# Mutating a Minibinder Against a Bacterial PBS Lyase

The starting design was a 65-residue helical minibinder that rested its second and third helices against a bacterial PBS lyase.

Target sequence: MGLILFPAYRESEKPRCPFCGQPFGRPPEIKPKYEGDFYKWVCPCGAVGAYDTTGHNLGDALMEAIAFAYDDDWEKALAMEADKDYEIKYLDSYHAGDHRVLGGKTYKSGLGAFVFVKLKNLKFLH

Starting binder sequence: NEDEEDEEMVEKMHKMLKEMGKDIDEDAKMTYKLIKKNEDKFIKKFLIRRLIRRYKRLLKKLKKQ

This is the structural model for those sequences.
């Protein structure tokens, strides 16, 4: 009740894909197979999202998201270049308990982050 | 340094798993091959870290047998 009475200065919002603006659901609690196993999904717009529960492994999450966007063809994915073959966008300060992205001046622990990768489909043959 | 130690660790774990005749999953095999092909320092470091995580999981399962 009190949270819905916050003024227009609310610093938190429901998470949305940064490419198309569509909201996405709470990431499932998945038991990872190994350290660095990130939950990934495909947005209806075609972007791939990857969830880093700690926000401290976004570099690894990015690499896994790029590979996922290329159907786990790592050799192909590693040959691609950011901004040329795909775009990258981030959502940080994610509070999993509330499923909200918090504003810039928050004092919190356990905040996660997302990385989104969207292919440009500009690859022309050889 | 730590990067060189990680490469040595990967090679030692790889040799041990091969000698034990353990089936290494395709993802780990692919990662190992890519490490050998890549000269980019940052990509190689990522791949080595990724492979170590998988080899550690595999070795841990063997201890539970």
């Amino acid at each position: 009740m009190g949270l819905i009475l916050f003024p227009a200065y609310r610093e938190s919002e429901k998470p949305r894909c940064p490419f198309c603006g569509q909201p996405f659901g709470r990431p499932p609690e998945i038991k990872p197979k190994y350290e660095g196993d990130f939950y990934k999904w495909v947005c209806p717009c075609g972007a791939v999202g990857a969830y880093d529960t700690t926000g401290h492994n976004l570099g690894d999450a990015l690499m896994e998201a790029i590979a996922f966007a290329y159907d786990d063809d790592w050799e192909k994915a590693l040959a691609m270049e950011a901004d040329k073959d795909y775009e990258i966008k981030y959502l940080d300060s994610y509070h999993a308990g509330d499923h909200r992205v918090l504003g810039g001046k928050t004092y919190k622990s356990g905040l996660g982050a997302f990385v989104f990768v969207k292919l440009k489909n500009l690859k022309f043959l050889h | 340094n730590e990067d060189e130690e990680d490469e040595e660790m990967v090679e030692k774990m790889h040799k041990m798993l091969k000698e034990m005749g353990k089936d290494i999953d395709e993802d780990a095999k692919m990662t190992y091959k890519l490490i050998k092909k890549n000269e980019d320092k940052f990509i190689k470091k990522f791949l080595i870290r990724r492979l170590i995580r998988r080899y550690k999981r595999l070795l841990k399962k063997l201890k539970k047998q």

All structures and binding outcomes described here came from computation, not from experiment.

Binder M30, L34, I43, F46 and L47 covered a helical patch around target M63, W74 and L78. Binder K37, R49 and R50 formed salt bridges with target E75, D60 and E64, respectively. Further along helix 3, R53, R54 and R57 met the target loop containing K33, Y34 and E35.

## K15E, R57Y and K63L

As for K15E, R57Y and K63L, the binder ended up with better predicted binding. Binder R57 had packed on target K33 and Y34 and hydrogen-bonded to the K33 backbone. Tyrosine kept only the packing, perhaps benefiting from an uncharged ring beside a lysine and another aromatic. Binder positions 15 and 63 made no lasting contact. All three mutations were carried forward.

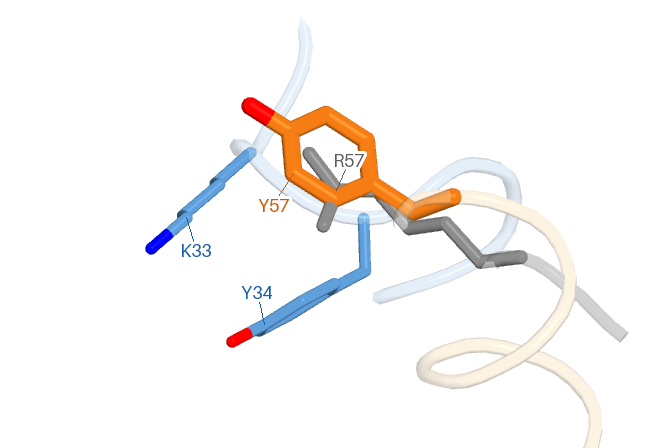
R57Y beside target K33 and Y34, with the old side chain gray, the new one orange and target residues blue. Each close-up shows one of several predicted models, with close polar atoms joined by dashes; the text goes by what most predictions agree on, which may be fewer bonds.

## D27E, F46D and R50Q

Versus the best design so far, D27E, F46D and R50Q were predicted to bind far worse. No reliable pose emerged. Binder F46 had packed on target D60, M63, E64 and W74, so aspartate probably put negative charge among acids, while glutamine could not preserve R50's salt bridge to target E64. Binder D27 had lacked stable contacts.

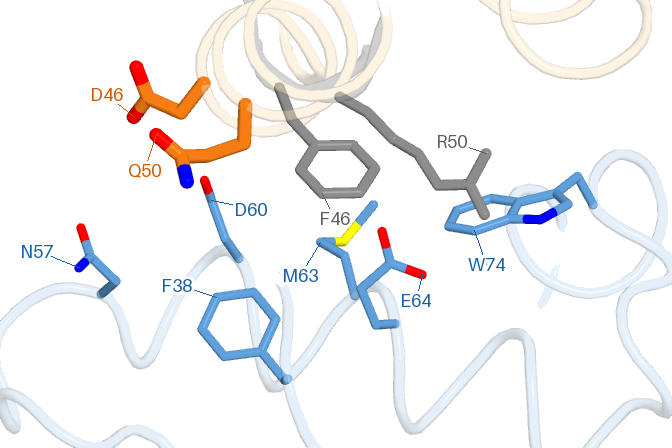
R50Q and F46D, overlaid on the earlier pose, near target D60, M63, E64 and W74.

## E15K and Y57R

E15K and Y57R together gave what was likely a far poorer binder. These reversions left R57 without a steady hold on target K33 and Y34, while binder position 15 stayed out of contact. This suggested that tyrosine had driven the earlier gain, although it was not isolated.

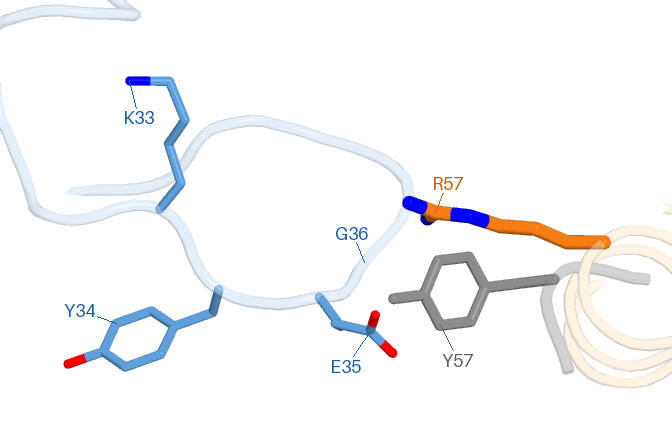
Y57R beside target K33, Y34, E35 and G36.

## I43V, F46L and R49L

With I43V, F46L and R49L, predicted binding ended up far worse. The binder's placement became uncertain. Valine shortened the side chain touching target L78, leucine replaced the ring over target M63, and R49L removed a charge paired with target D60. Any of these could have contributed.

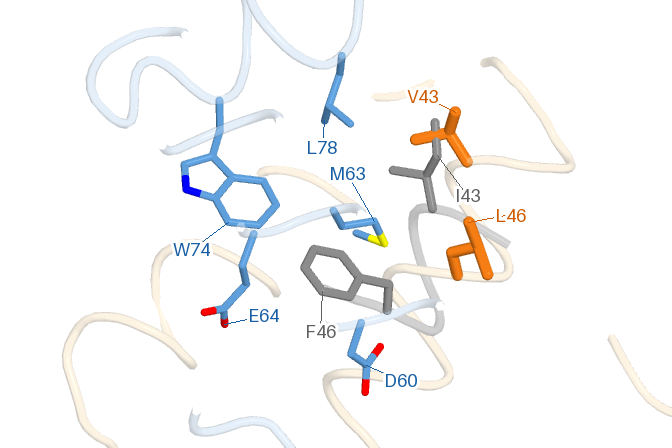
F46L and I43V near target D60, M63, E64, W74 and L78.

## D27E and F46L

Against the best design so far, D27E and F46L bound worse in the prediction. Binder L46 retained target D60 and M63 but lost E64 and W74. Binder L47 picked up W74, while R50 stopped packing on E64. Binder E27 also came close to target D72, a possible source of repulsion.

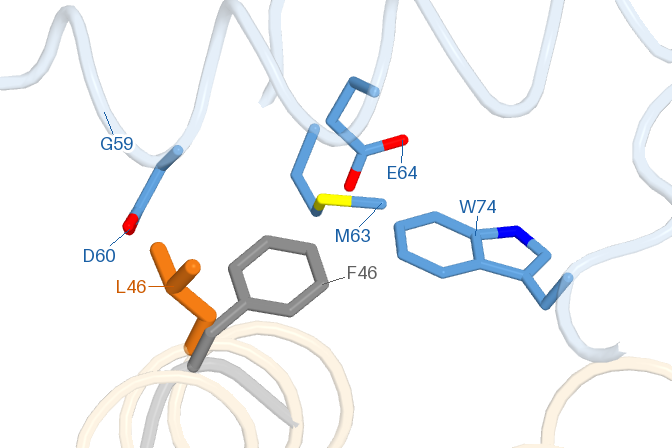
F46L among target G59, D60, M63, E64 and W74.

## M16K and Y57R

M16K and Y57R made what was likely a much weaker binder. It found no dependable pose. Binder M16 had made no regular contact, so losing the tyrosine against target K33 and Y34 was again a plausible cause.

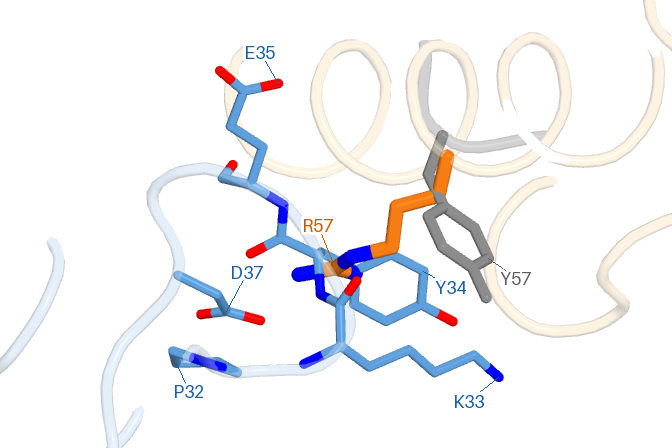
Y57R, overlaid on the earlier pose, near target K33, Y34 and E35.

## D25E, M30Q and F46P

As for D25E, M30Q and F46P, the binder was computed to bind far worse. Its position could not be established. Binder D25 had hydrogen-bonded to target Y34, and M30 had packed on target W74. Glutamate lengthened the former, glutamine made the latter polar, and proline probably distorted helix 3.

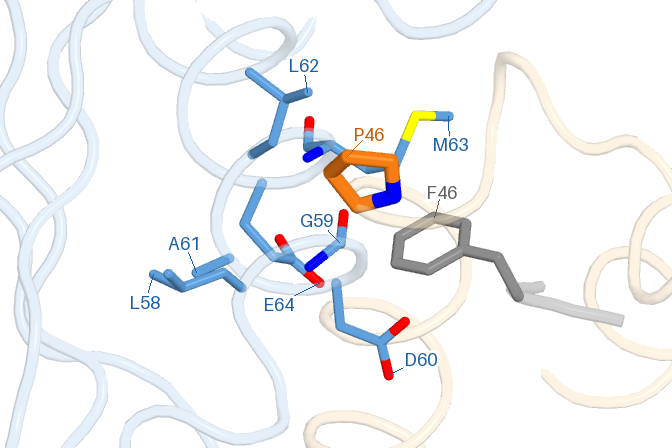
F46P, overlaid on the earlier pose, near target G59, D60, M63 and E64.

## R49K, R53K and Y57R

Compared with the best design so far, R49K, R53K and Y57R had far worse predicted binding. No convincing complex formed. Binder R49 and R53 had paired with target D60, and lysine keeps the charge but lacks arginine's broad hydrogen-bonding group. The simultaneous loss of Y57 prevented judging the lysines separately.

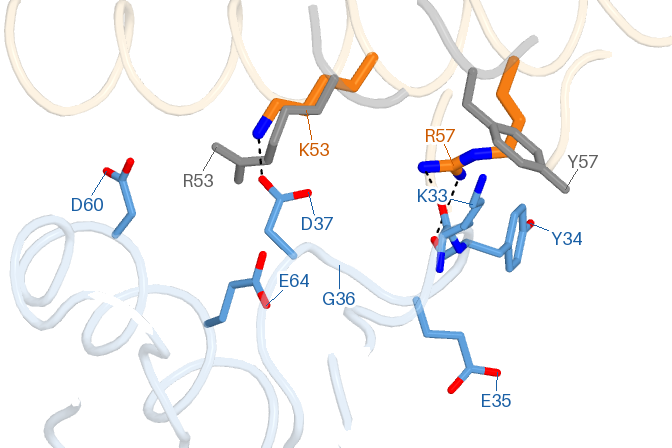
R53K and Y57R near target K33, Y34, D37, D60 and E64.

## L34H, K37R and R50E

L34H, K37R and R50E yielded what was likely a far poorer binder. The pose was unresolved. Histidine brought polarity where binder L34 had covered target W74 and L78, and R50E reversed the charge facing target E64, probably causing repulsion. K37R preserved the charge opposite target E75.

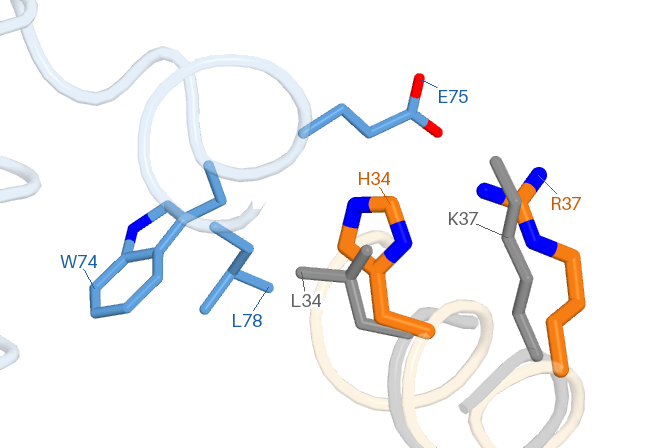
L34H and K37R, overlaid on the earlier pose, near target W74, E75 and L78.

## L34T, N38H and R49I

After L34T, N38H and R49I, expected binding ended up much worse. No trustworthy arrangement appeared. Threonine probably covered target W74 and L78 less well than leucine, and isoleucine could not form a salt bridge with target D60. Binder N38 had only grazed L78.

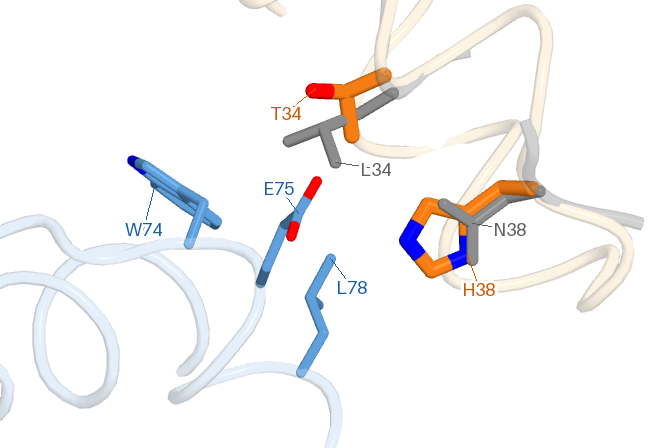
L34T and N38H, overlaid on the earlier pose, near target W74, E75 and L78.

## F46L, R49Q and R54Q

Versus the best design so far, F46L, R49Q and R54Q were modelled as binding far worse. The binder had no clear placement. The glutamines removed charges paired with target D60 and D37, which may explain why this mutant fell further than D27E with F46L.

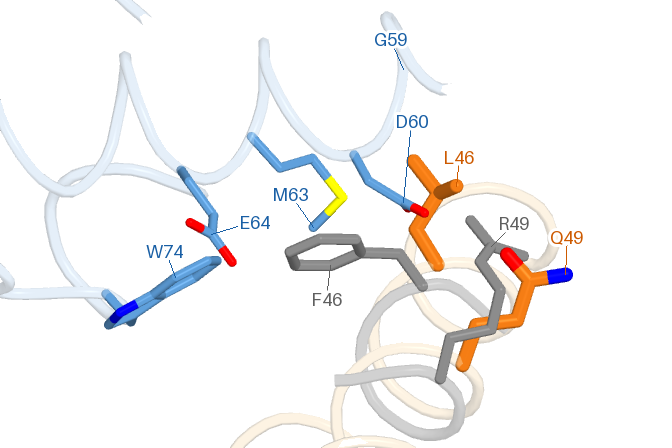
F46L and R49Q near target D60, M63, E64 and W74.

## I43M and F46Y

I43M and F46Y produced what was likely a much poorer binder. Yet binder M43 still touched target L78, Y46 kept phenylalanine's contacts and added a hydrogen bond to target E64, and L47 gained target W74. The contacts did not explain the decline.

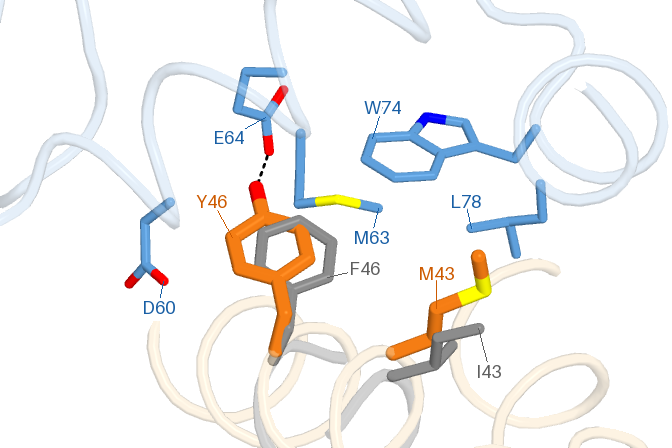
F46Y and I43M near target D60, M63, E64, W74 and L78.

## I43V, R50D and Y57F

As for I43V, R50D and Y57F, predicted binding was far worse. The pose was indeterminate. Aspartate probably repelled target E64, formerly binder R50's partner. That change obscured the effects of a shorter side chain at target L78 and a missing hydroxyl near target K33 and Y34.

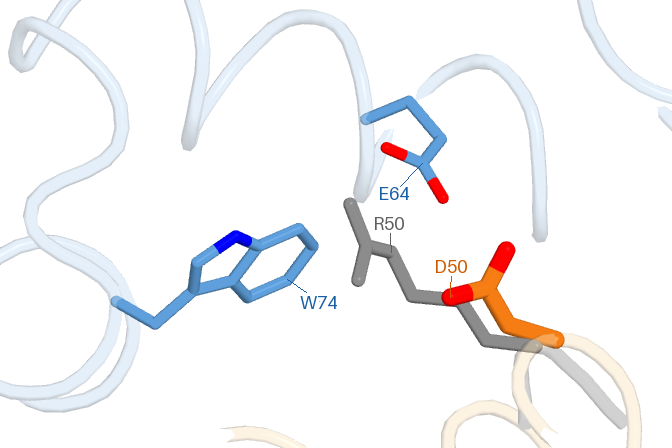
R50D, overlaid on the earlier pose, near target E64 and W74.

## R49L, R50Y and K60L

Relative to the best design so far, R49L, R50Y and K60L were expected to bind far worse. No credible pose remained. Neutral side chains replaced the arginines paired with target D60 and E64, presumably leaving those acids poorly compensated. Binder K60 had made no persistent contact.

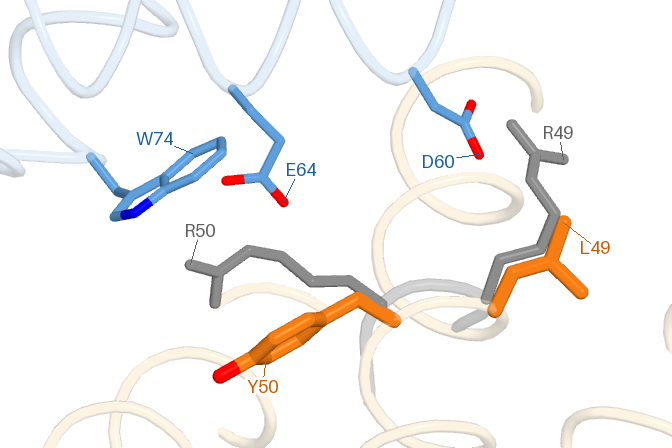
R50Y and R49L, overlaid on the earlier pose, near target D60, E64 and W74.

## F46I and K64N

F46I and K64N gave what was likely a better binder. Binder I46 kept target D60 and M63 but released E64 and W74, and L47 took up W74. Leucine had done the same, but here binder R50 kept its packing on E64 and D27E was absent. Isoleucine may have fitted better, although K64N, away from the interface, could also have contributed. Both mutations were carried forward.

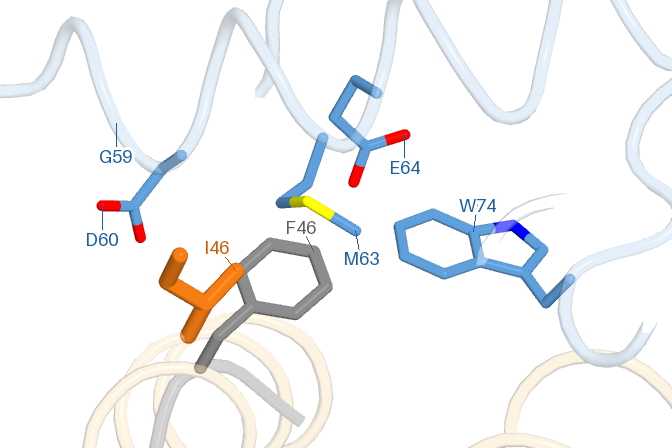
F46I among target G59, D60, M63, E64 and W74.

## E19S, I24E and L51F

With E19S, I24E and L51F, the binder ended up with better predicted binding. None of these positions consistently touched the target before or after, so contacts offered no explanation. An effect on the binder's own fold was possible. All three were carried forward.

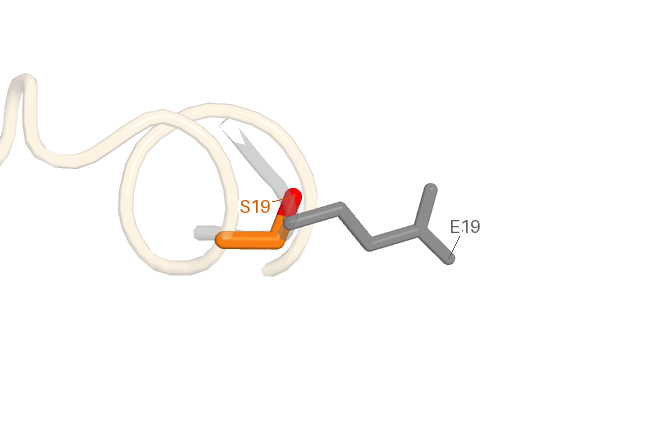
E19S, with no target residue close enough to draw.

## E8K, M16E and K33R

Versus the best design so far, E8K, M16E and K33R were predicted to bind about equally well. These binder positions remained out of steady contact, consistent with their tolerating change. The mutations were not retained.

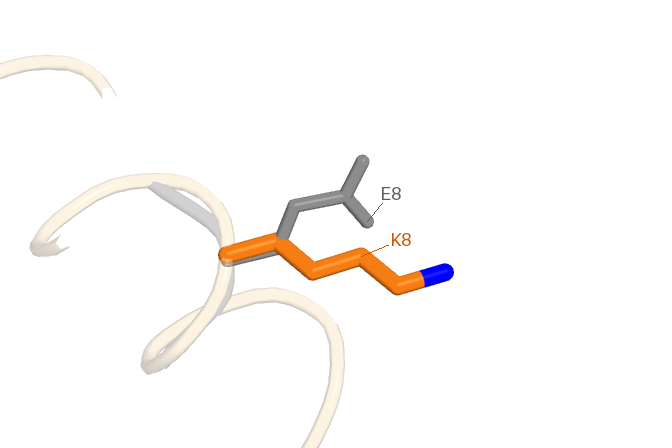
E8K, with no target residue close enough to draw.

## The resulting design

The best design overall carried K15E, E19S, I24E, F46I, L51F, R57Y, K63L and K64N. It was predicted to bind far better than the start, with a confidently modelled interface.

Final binder sequence: NEDEEDEEMVEKMHEMLKSMGKDEDEDAKMTYKLIKKNEDKFIKKILIRRFIRRYKYLLKKLLNQ

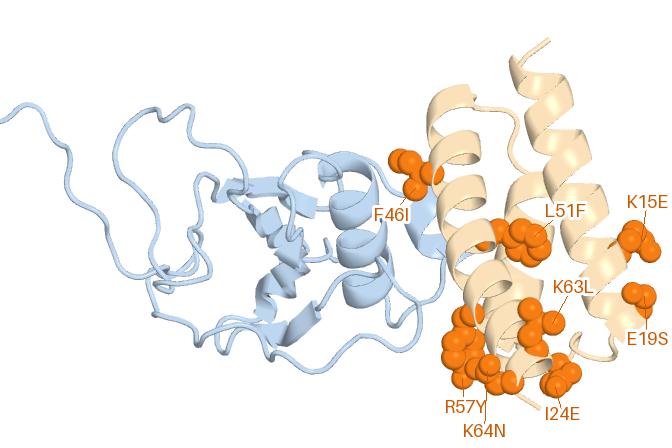
The whole final complex, with the target pale blue, the binder pale orange and side chains differing from the start as orange spheres.

## What this target wants from a binder

The predictions favored nonpolar side chains over the target's helical patch: binder M30, L34 and L47 on W74, L34 and I43 on L78, and isoleucine at 46 on D60 and M63. They also favored positive charge facing the target's acids, with binder K37 at E75, R49 at D60, R50 at E64, R54 at D37, and R53 reaching D37, D60 and E64. At the target loop, they favored binder Y57 against K33 and Y34, with binder D25 hydrogen-bonding to Y34.

The predictions disfavored mutants with acids at binder positions 46 or 50, neutral residues at 49, polar residues at 30 or 34, proline in helix 3, or arginine at 57. Because every mutant combined changes, these preferences remained inferences about individual positions.